The starting design was a 112-residue nanobody (VHH) modelled against LSm7, a U6 snRNA-associated Sm-like protein from Chromadorea.

Target sequence: MPGEKDDSTRKKKESIVDLSRFIDKKIRVKFQGGREAAGVLKGYDALLNLVLDNAIEYLRDPDDPHKLTNDTRQLGLIVARGTAITVVAPNDGIE

Starting nanobody sequence: EVQLVESGGGLVQAGGSLRLSCVASGIDISSNAMAWYRQPPGNERDWVATILRDSTVYADSVKGRFTVSRDNAKNTLYLQMNSLEPEDTATYYCWDYDNRIWGQGTLVTVSS

Predicted complex (target, then binder):
């Protein structure tokens, strides 16, 4: 589910990434409504609420909502709510 | 009025223990993501620990020494601090991620 469209034979719904592998690593999170953030995963719970440290938000082009801009906003340490998350993936250039 | 009020700070010798309380009023924090932060004198606020519904996450500098818990019947968040070091000297704040509210802080001073 790393944000690529795929019309192949991927029939079963793989519902969860094993988040324990990503503790202390930078991850990328996409939210309902299209917002995206990245941060270092410090912890999570069974409802997939995530504690992200050094989090940044990637801002989208207001004229093209499919295109991220070069603009970012520092968020610091945040809790990303599991009910608002649509995609969790390793960050490009994984640390 | 909605507020978080910390208490339990004070002067303690290195190696000692303190328990801090954060009492919420006007809001129910029992299911909220909550945190403890601290601000050492002359420095920025540093993250200490976060409690989620069924897990707790600690900064590396306090892991194994500090424990966060809550008592939902009292609408209160706790920070148990053991094996205190002079570097733990700070004003300690609780933070409610859901309501985005800070407490007023309680000063902890650890002397050698």
């Amino acid at each position: 589910m790393p944000g690529e469209k795929d019309d192949s034979t991927r029939k079963k719904k793989e519902s969860i990434v094993d988040l324990s592998r990503f503790i202390d690593k930078k991850i990328r999170v996409k939210f309902q409504g299209g917002r995206e953030a990245a941060g270092v995963l410090k912890g999570y719970d069974a409802l997939l609420n995530l504690v992200l440290d050094n989090a940044i938000e990637y801002l989208r082009d207001p004229d093209d909502p499919h295109k991220l801009t070069n603009d970012t906003r520092q968020l610091g340490l945040i809790v990303a709510r599991g009910t608002a998350i649509t995609v969790v993936a390793p960050n490009d250039g994984i640390e | 009025e909605v507020q978080l009020v910390e208490s339990g700070g004070g002067l303690v010798q290195a190696g000692g223990s303190l328990r801090l309380s954060c009492v919420a009023s006007g809001i129910d924090i029992s299911s909220n993501a909550m945190a403890w932060y601290r601000q050492p004198p002359g420095n920025e606020r540093d993250w200490v620990a976060t409690i989620l519904r069924d897990s707790t996450v600690y900064a590396d500098s306090v892991k194994g020494r500090f424990t966060v818990s809550r008592d939902n019947a009292k609408n209160t968040l706790y920070l148990q601090m053991n094996s205190l070091e002079p570097e733990d000297t700070a004003t300690y704040y609780c933070w409610d991620y859901d309501n985005r509210i800070w407490g007023q802080g309680t000063l902890v001073t650890v002397s050698s």

Residues are numbered sequentially along each chain, not by an antibody scheme. All structures and binding effects are model predictions, and experiments might show otherwise.

The nanobody sat mainly against the target's strands. In CDR2, T50 rested on target V51, L52 on target Y44, D45, N49 and V51, and R53 on target L47, while S55 touched target D45 and hydrogen-bonded to the backbone of target Y44. Framework W47 lay against target K42, and Y97 in CDR3 covered target L77, I78 and V79. Each mutant was made from the best design so far, called the baseline.

With L52V, binding was predicted to decrease sharply relative to the baseline. The CDR2 leucine had reached target Y44, D45, N49 and V51, whereas the mutant had no reliable pose. Valine is shorter and branches next to the backbone, so it may have been unable to fill the same space.

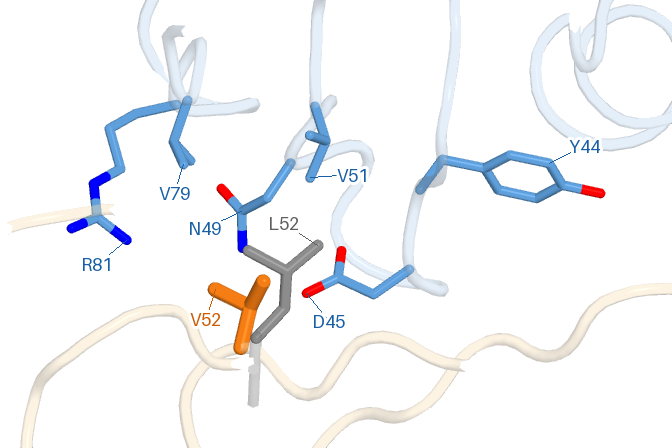
L52V is shown with the old side chain in gray, the new one in orange, and target residues, including Y44, D45, N49 and V51, in blue. The close-ups each come from a single predicted structure, whose polar contacts are dashed; some don't hold up in repeat predictions, and the text doesn't count them.

The Y97L mutant looked like a step backward in predicted binding. The tyrosine had lain across target L77, I78 and V79, and with leucine the complex could not be placed with confidence. Hydrophobic character alone was apparently not enough at this CDR3 position.

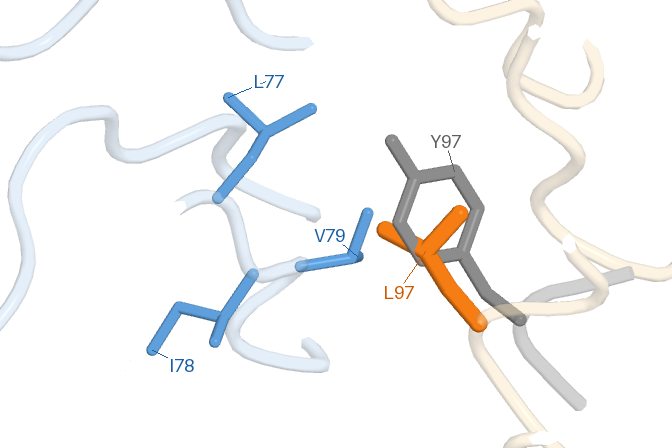
Y97L is shown beside target L77, I78 and V79.

For V57A, computed affinity improved greatly, and the mutant became the baseline. The CDR2 valine had only grazed target K42 and G43, while the alanine settled against target I23. The smaller side chain may have let the nanobody seat differently, although the new contact alone hardly explains so large a gain.

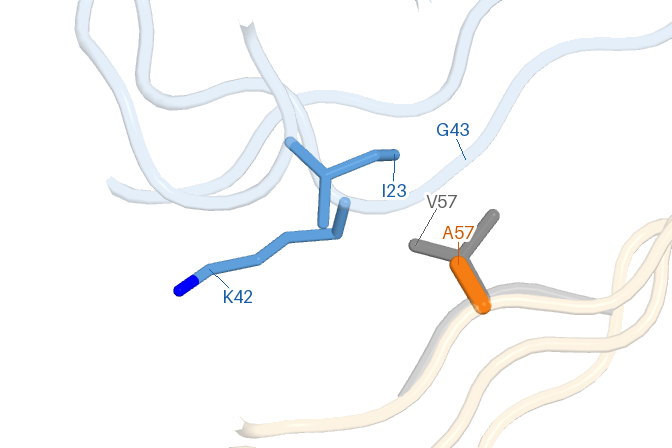
V57A is shown near target I23, K42 and G43, with the old binder overlaid on the new pose.

The predicted affinity of Y97S was far lower than that of the baseline. The tyrosine by now contacted target V51 as well as L77, I78 and V79, and the serine mutant yielded no dependable pose. Serine was probably too short to reach this nonpolar patch.

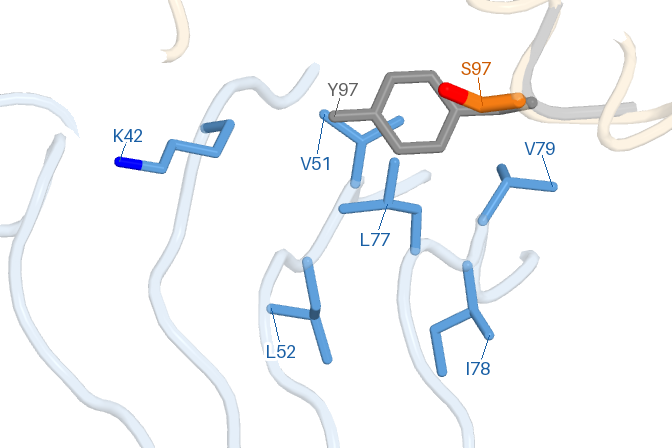
Y97S is shown near target V51, L77, I78 and V79, with the mutant overlaid on the earlier pose.

With Y97E in place, the nanobody was expected to bind more loosely. Glutamate made no lasting contact where tyrosine had covered the patch, plausibly because a charge is costly to bury there. The pose also moved. Binder S31, A33 and W47 gained contacts with target R81, V79 and L77, respectively, but binder Y37 left target D53 and L77, and W47 left target I23.

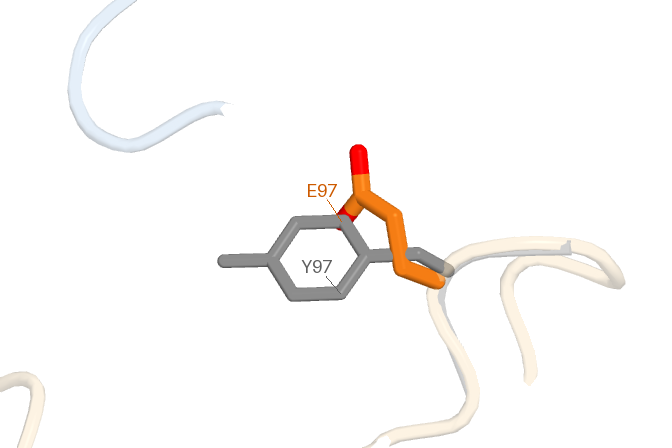
Y97E is shown with the old binder overlaid on the new pose and no target residue near enough to draw.

A33V was predicted to weaken binding substantially. The CDR1 alanine had only brushed target V51, and no trustworthy pose emerged for valine. The position may have little room for a branched side chain, though the contacts did not establish this.

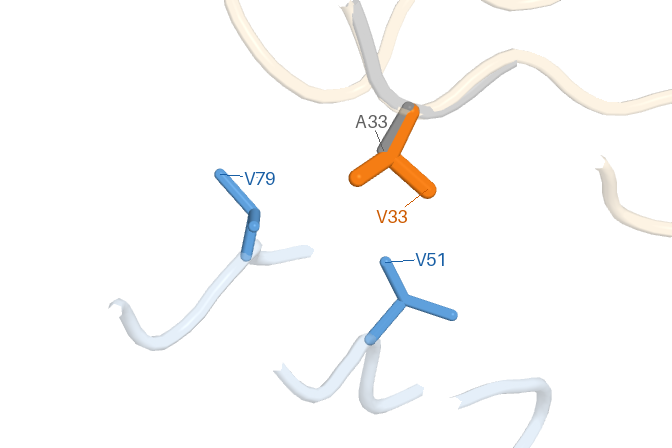
A33V is shown near target V51 and V79, with the mutant overlaid on the earlier pose.

The D98N mutant appeared to be a setback for modelled binding. The CDR3 aspartate had formed a salt bridge with target R81, whereas asparagine merely skimmed target V79. Because the two side chains are nearly the same size, the missing negative charge was the likely cause.

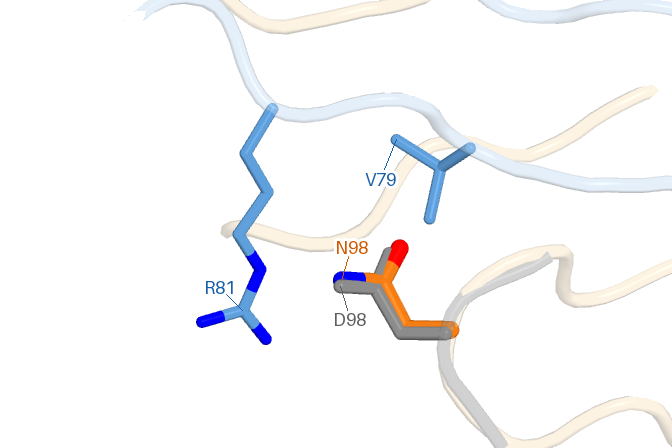
D98N is shown beside target V79 and R81.

For S55M, predicted affinity improved, and the edit was carried forward. Serine's hydrogen bond to the backbone of target Y44 gave way to methionine packing along target G43, Y44, D45, N49, L50 and V51. The long, flexible side chain presumably buried more of these strands.

The pose shifted as well. The backbone of binder S31 gained a hydrogen bond to target R81, binder A33 met target V79, and binder W47 moved from target I23 to V51. Binder Y37 lost its hydrogen bond to target D53 and its packing on L77.

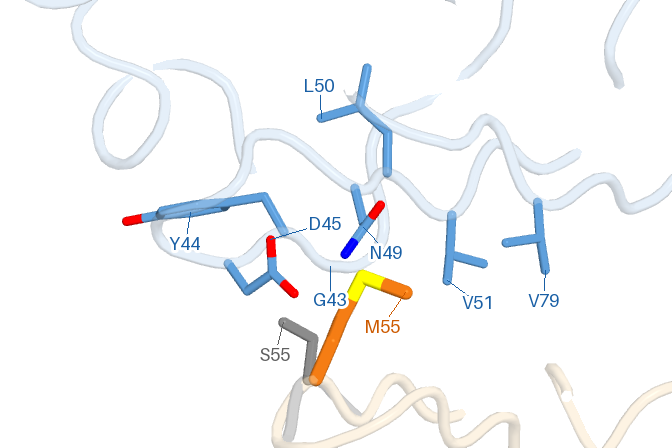
S55M is shown with target G43, Y44, D45, N49, L50 and V51, with the old binder overlaid on the new pose.

The computed affinity of M55T was much lower than that of the new baseline. Threonine touched only target Y44 and D45, and the surrounding contacts that had changed with methionine reverted. This supported the inference that a long side chain here held the newer pose.

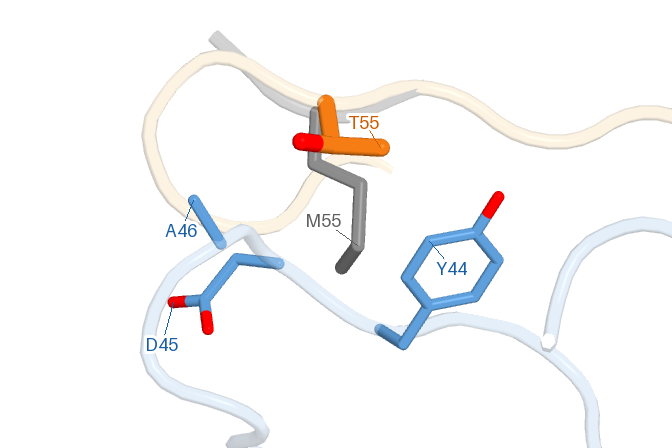
M55T is shown near target Y44, D45 and A46, with the old binder overlaid on the new pose.

With Y97Q, the nanobody was predicted to bind more tightly, and this mutant became the baseline. In the current pose, tyrosine had rested on target L77 and V79. Glutamine kept the V79 packing and added a hydrogen bond to that residue's backbone. Binder W47 also gained target D53, while binder M55 lost target G43. A neutral amide able to reach the backbone may explain the advantage, although leucine, serine and glutamate had been tried in earlier poses.

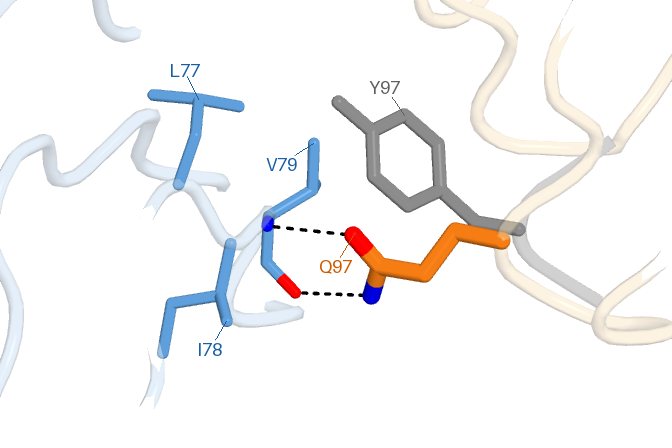
Y97Q is shown beside target L77, I78 and V79.

A57M was expected to reduce binding markedly. The alanine now sat on target K42 and V51. Methionine added target G43, and binder Q97 picked up target I78, but binder W47 lost its packing on target K42, V51 and D53. The bulkier side chain probably crowded the tryptophan off the surface.

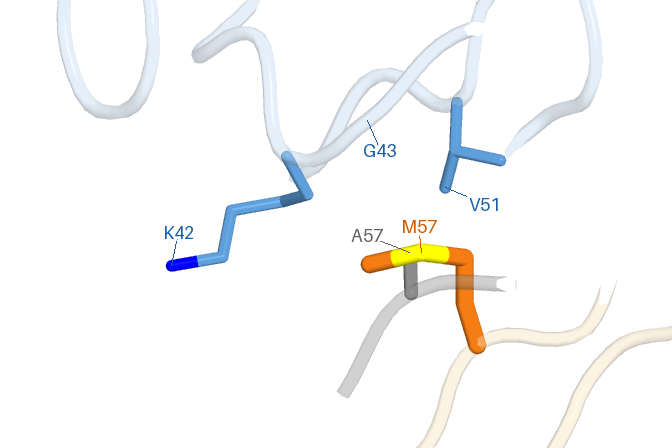
A57M is shown beside target K42, G43 and V51.

The L52Q mutant looked like a loss in predicted binding. Leucine had been packing against target N49 and R81, while glutamine hydrogen-bonded to N49 and touched target V79 and R81. The new bond may not have repaid the cost of burying a polar group.

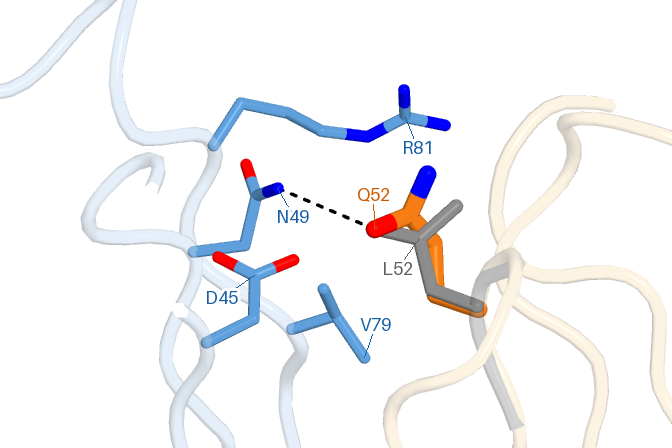
L52Q is shown beside target D45, N49, V79 and R81.

For A57V, computed affinity stayed about level, and alanine was kept. Valine added target G43 to the K42 and V51 contacts, while binder W47 lost target V51 and D53 and binder M55 lost target L50. Alanine's large earlier advantage over valine therefore seemed to depend on the pose and on the residues at binder positions 55 and 97.

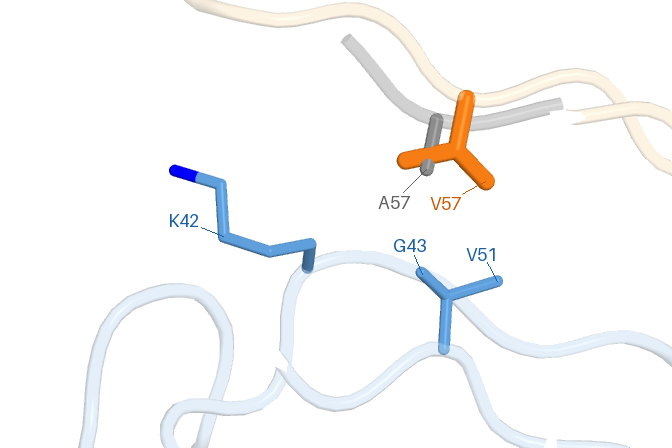
A57V is shown beside target K42, G43 and V51.

The modelled affinity of Q97W was lower than that of the baseline. Tryptophan lay on target L77 and V79 but gave up the backbone hydrogen bond. Binder M55 regained target G43, and binder W47 lost target D53. As with tyrosine in this pose, aromatic packing seemed to be worth less than glutamine's bond.

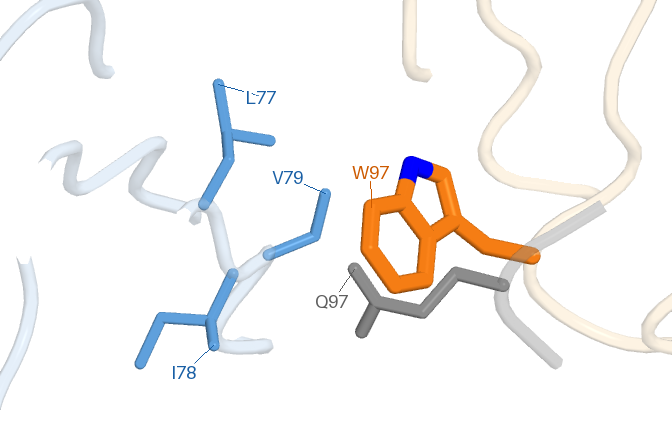
Q97W is shown beside target L77, I78 and V79.

With T50K in place, looser binding was predicted. The CDR2 threonine had lightly touched target V51, L77 and V79, and lysine pressed against all of them. Binder W47 gained a hydrogen bond to target D53, and binder M55 and Q97 reached target V79 and I78, respectively. However, W47 lost target V51 and binder L52 lost target R81. Placing a charge on a nonpolar surface may have outweighed the added contacts.

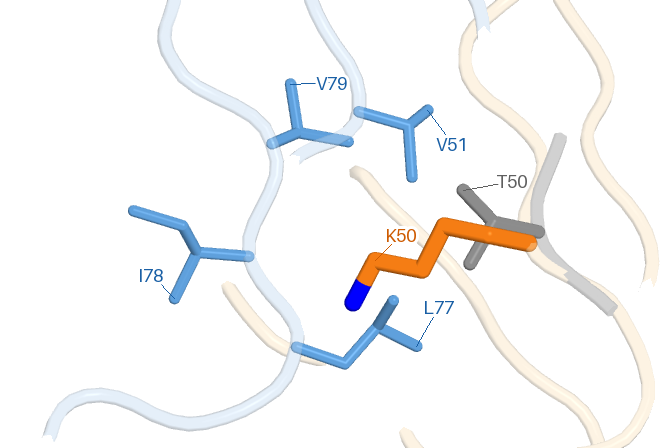
T50K is shown beside target V51, L77, I78 and V79.

A33I was expected to decrease binding. Isoleucine extended alanine's contact with target V79 to R81, and binder M55 gained target G43, but binder L52 lost R81 and binder Q97 lost its packing on V79. Together with the valine result, this suggested that branched bulk here disturbed neighbouring residues.

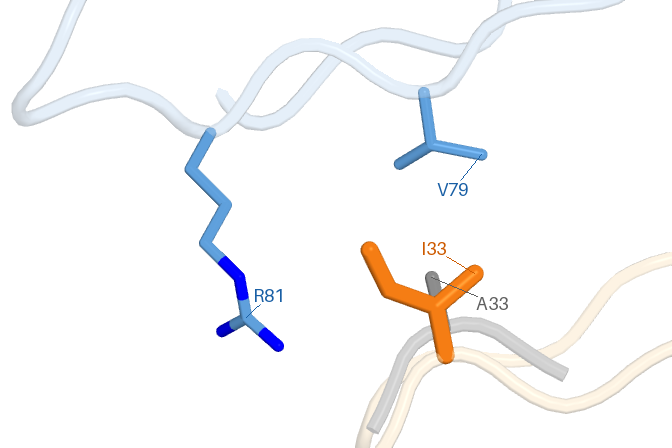
A33I is shown beside target V79 and R81.

The D98A mutant looked like a large step backward in computed binding. The salt bridge to target R81 disappeared, and alanine found no stable contact to replace it. As with asparagine, the result pointed to the value of an acidic side chain here.

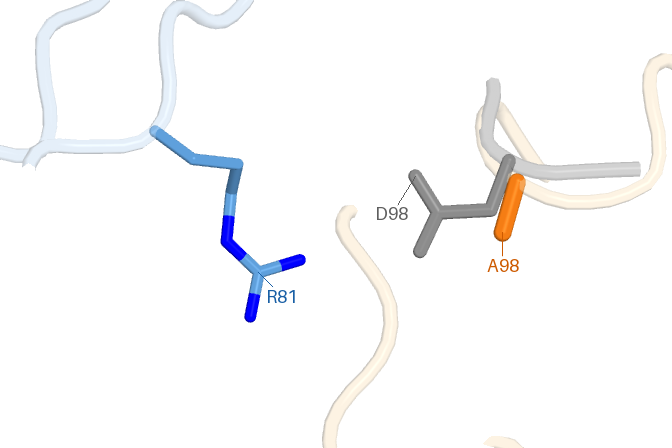
D98A is shown beside target R81.

For R53G, predicted affinity was essentially retained, and the baseline was left unchanged. The CDR2 arginine had sat near the like charge of target R81, whereas glycine made no persistent contact. Any repulsion was perhaps mild, or its relief was offset by a more flexible loop.

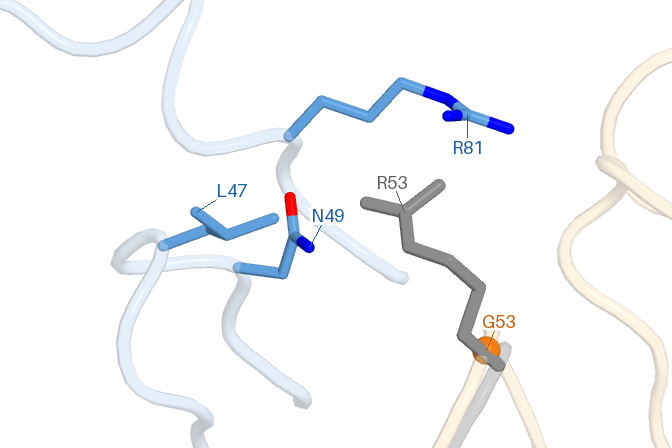
R53G is shown near target L47, N49 and R81.

The best design overall was S55M/V57A/Y97Q, which had a confidently modelled interface and was predicted to bind far better than the starting nanobody.

Final sequence: EVQLVESGGGLVQAGGSLRLSCVASGIDISSNAMAWYRQPPGNERDWVATILRDMTAYADSVKGRFTVSRDNAKNTLYLQMNSLEPEDTATYYCWDQDNRIWGQGTLVTVSS

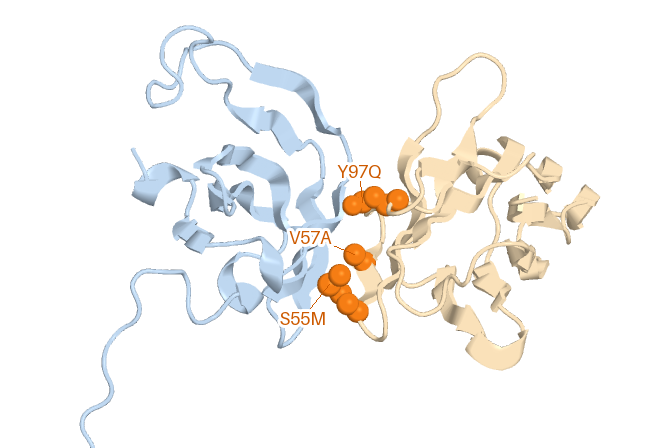
The final complex is shown with the target in pale blue, the binder in pale orange, and the side chains changed by S55M/V57A/Y97Q as orange spheres.

On this target, the predictions favored nonpolar packing across the strands, with specific polar partners for target V79 and R81. Binder position 55 did best with a long, flexible methionine spanning target Y44, D45 and N49 to V51, and position 52 with leucine against target N49 and R81. Position 97 favored glutamine, bonded to the backbone of target V79, and position 98 favored aspartate, paired with target R81. Small residues suited position 33 and position 57, where valine was also tolerated in the final setting.

Binder W47 on target K42, V51, D53 and L77 completed the interface, along with the S31 backbone bond to target R81 and a salt bridge from framework D60 to target K42, though none of these binder residues was edited. D60 also lay near the like charge of target D24, and binder R53 appeared dispensable.

The predictions disfavored short side chains at binder position 55, valine or glutamine at 52, branched bulk at 33, methionine at 57 and loss of the charge at 98. They also disfavored lysine at 50 and glutamate at 97, both facing the nonpolar patch formed by target V51, L77 and V79. Added contacts tended not to help when they cost neighbouring residues their own.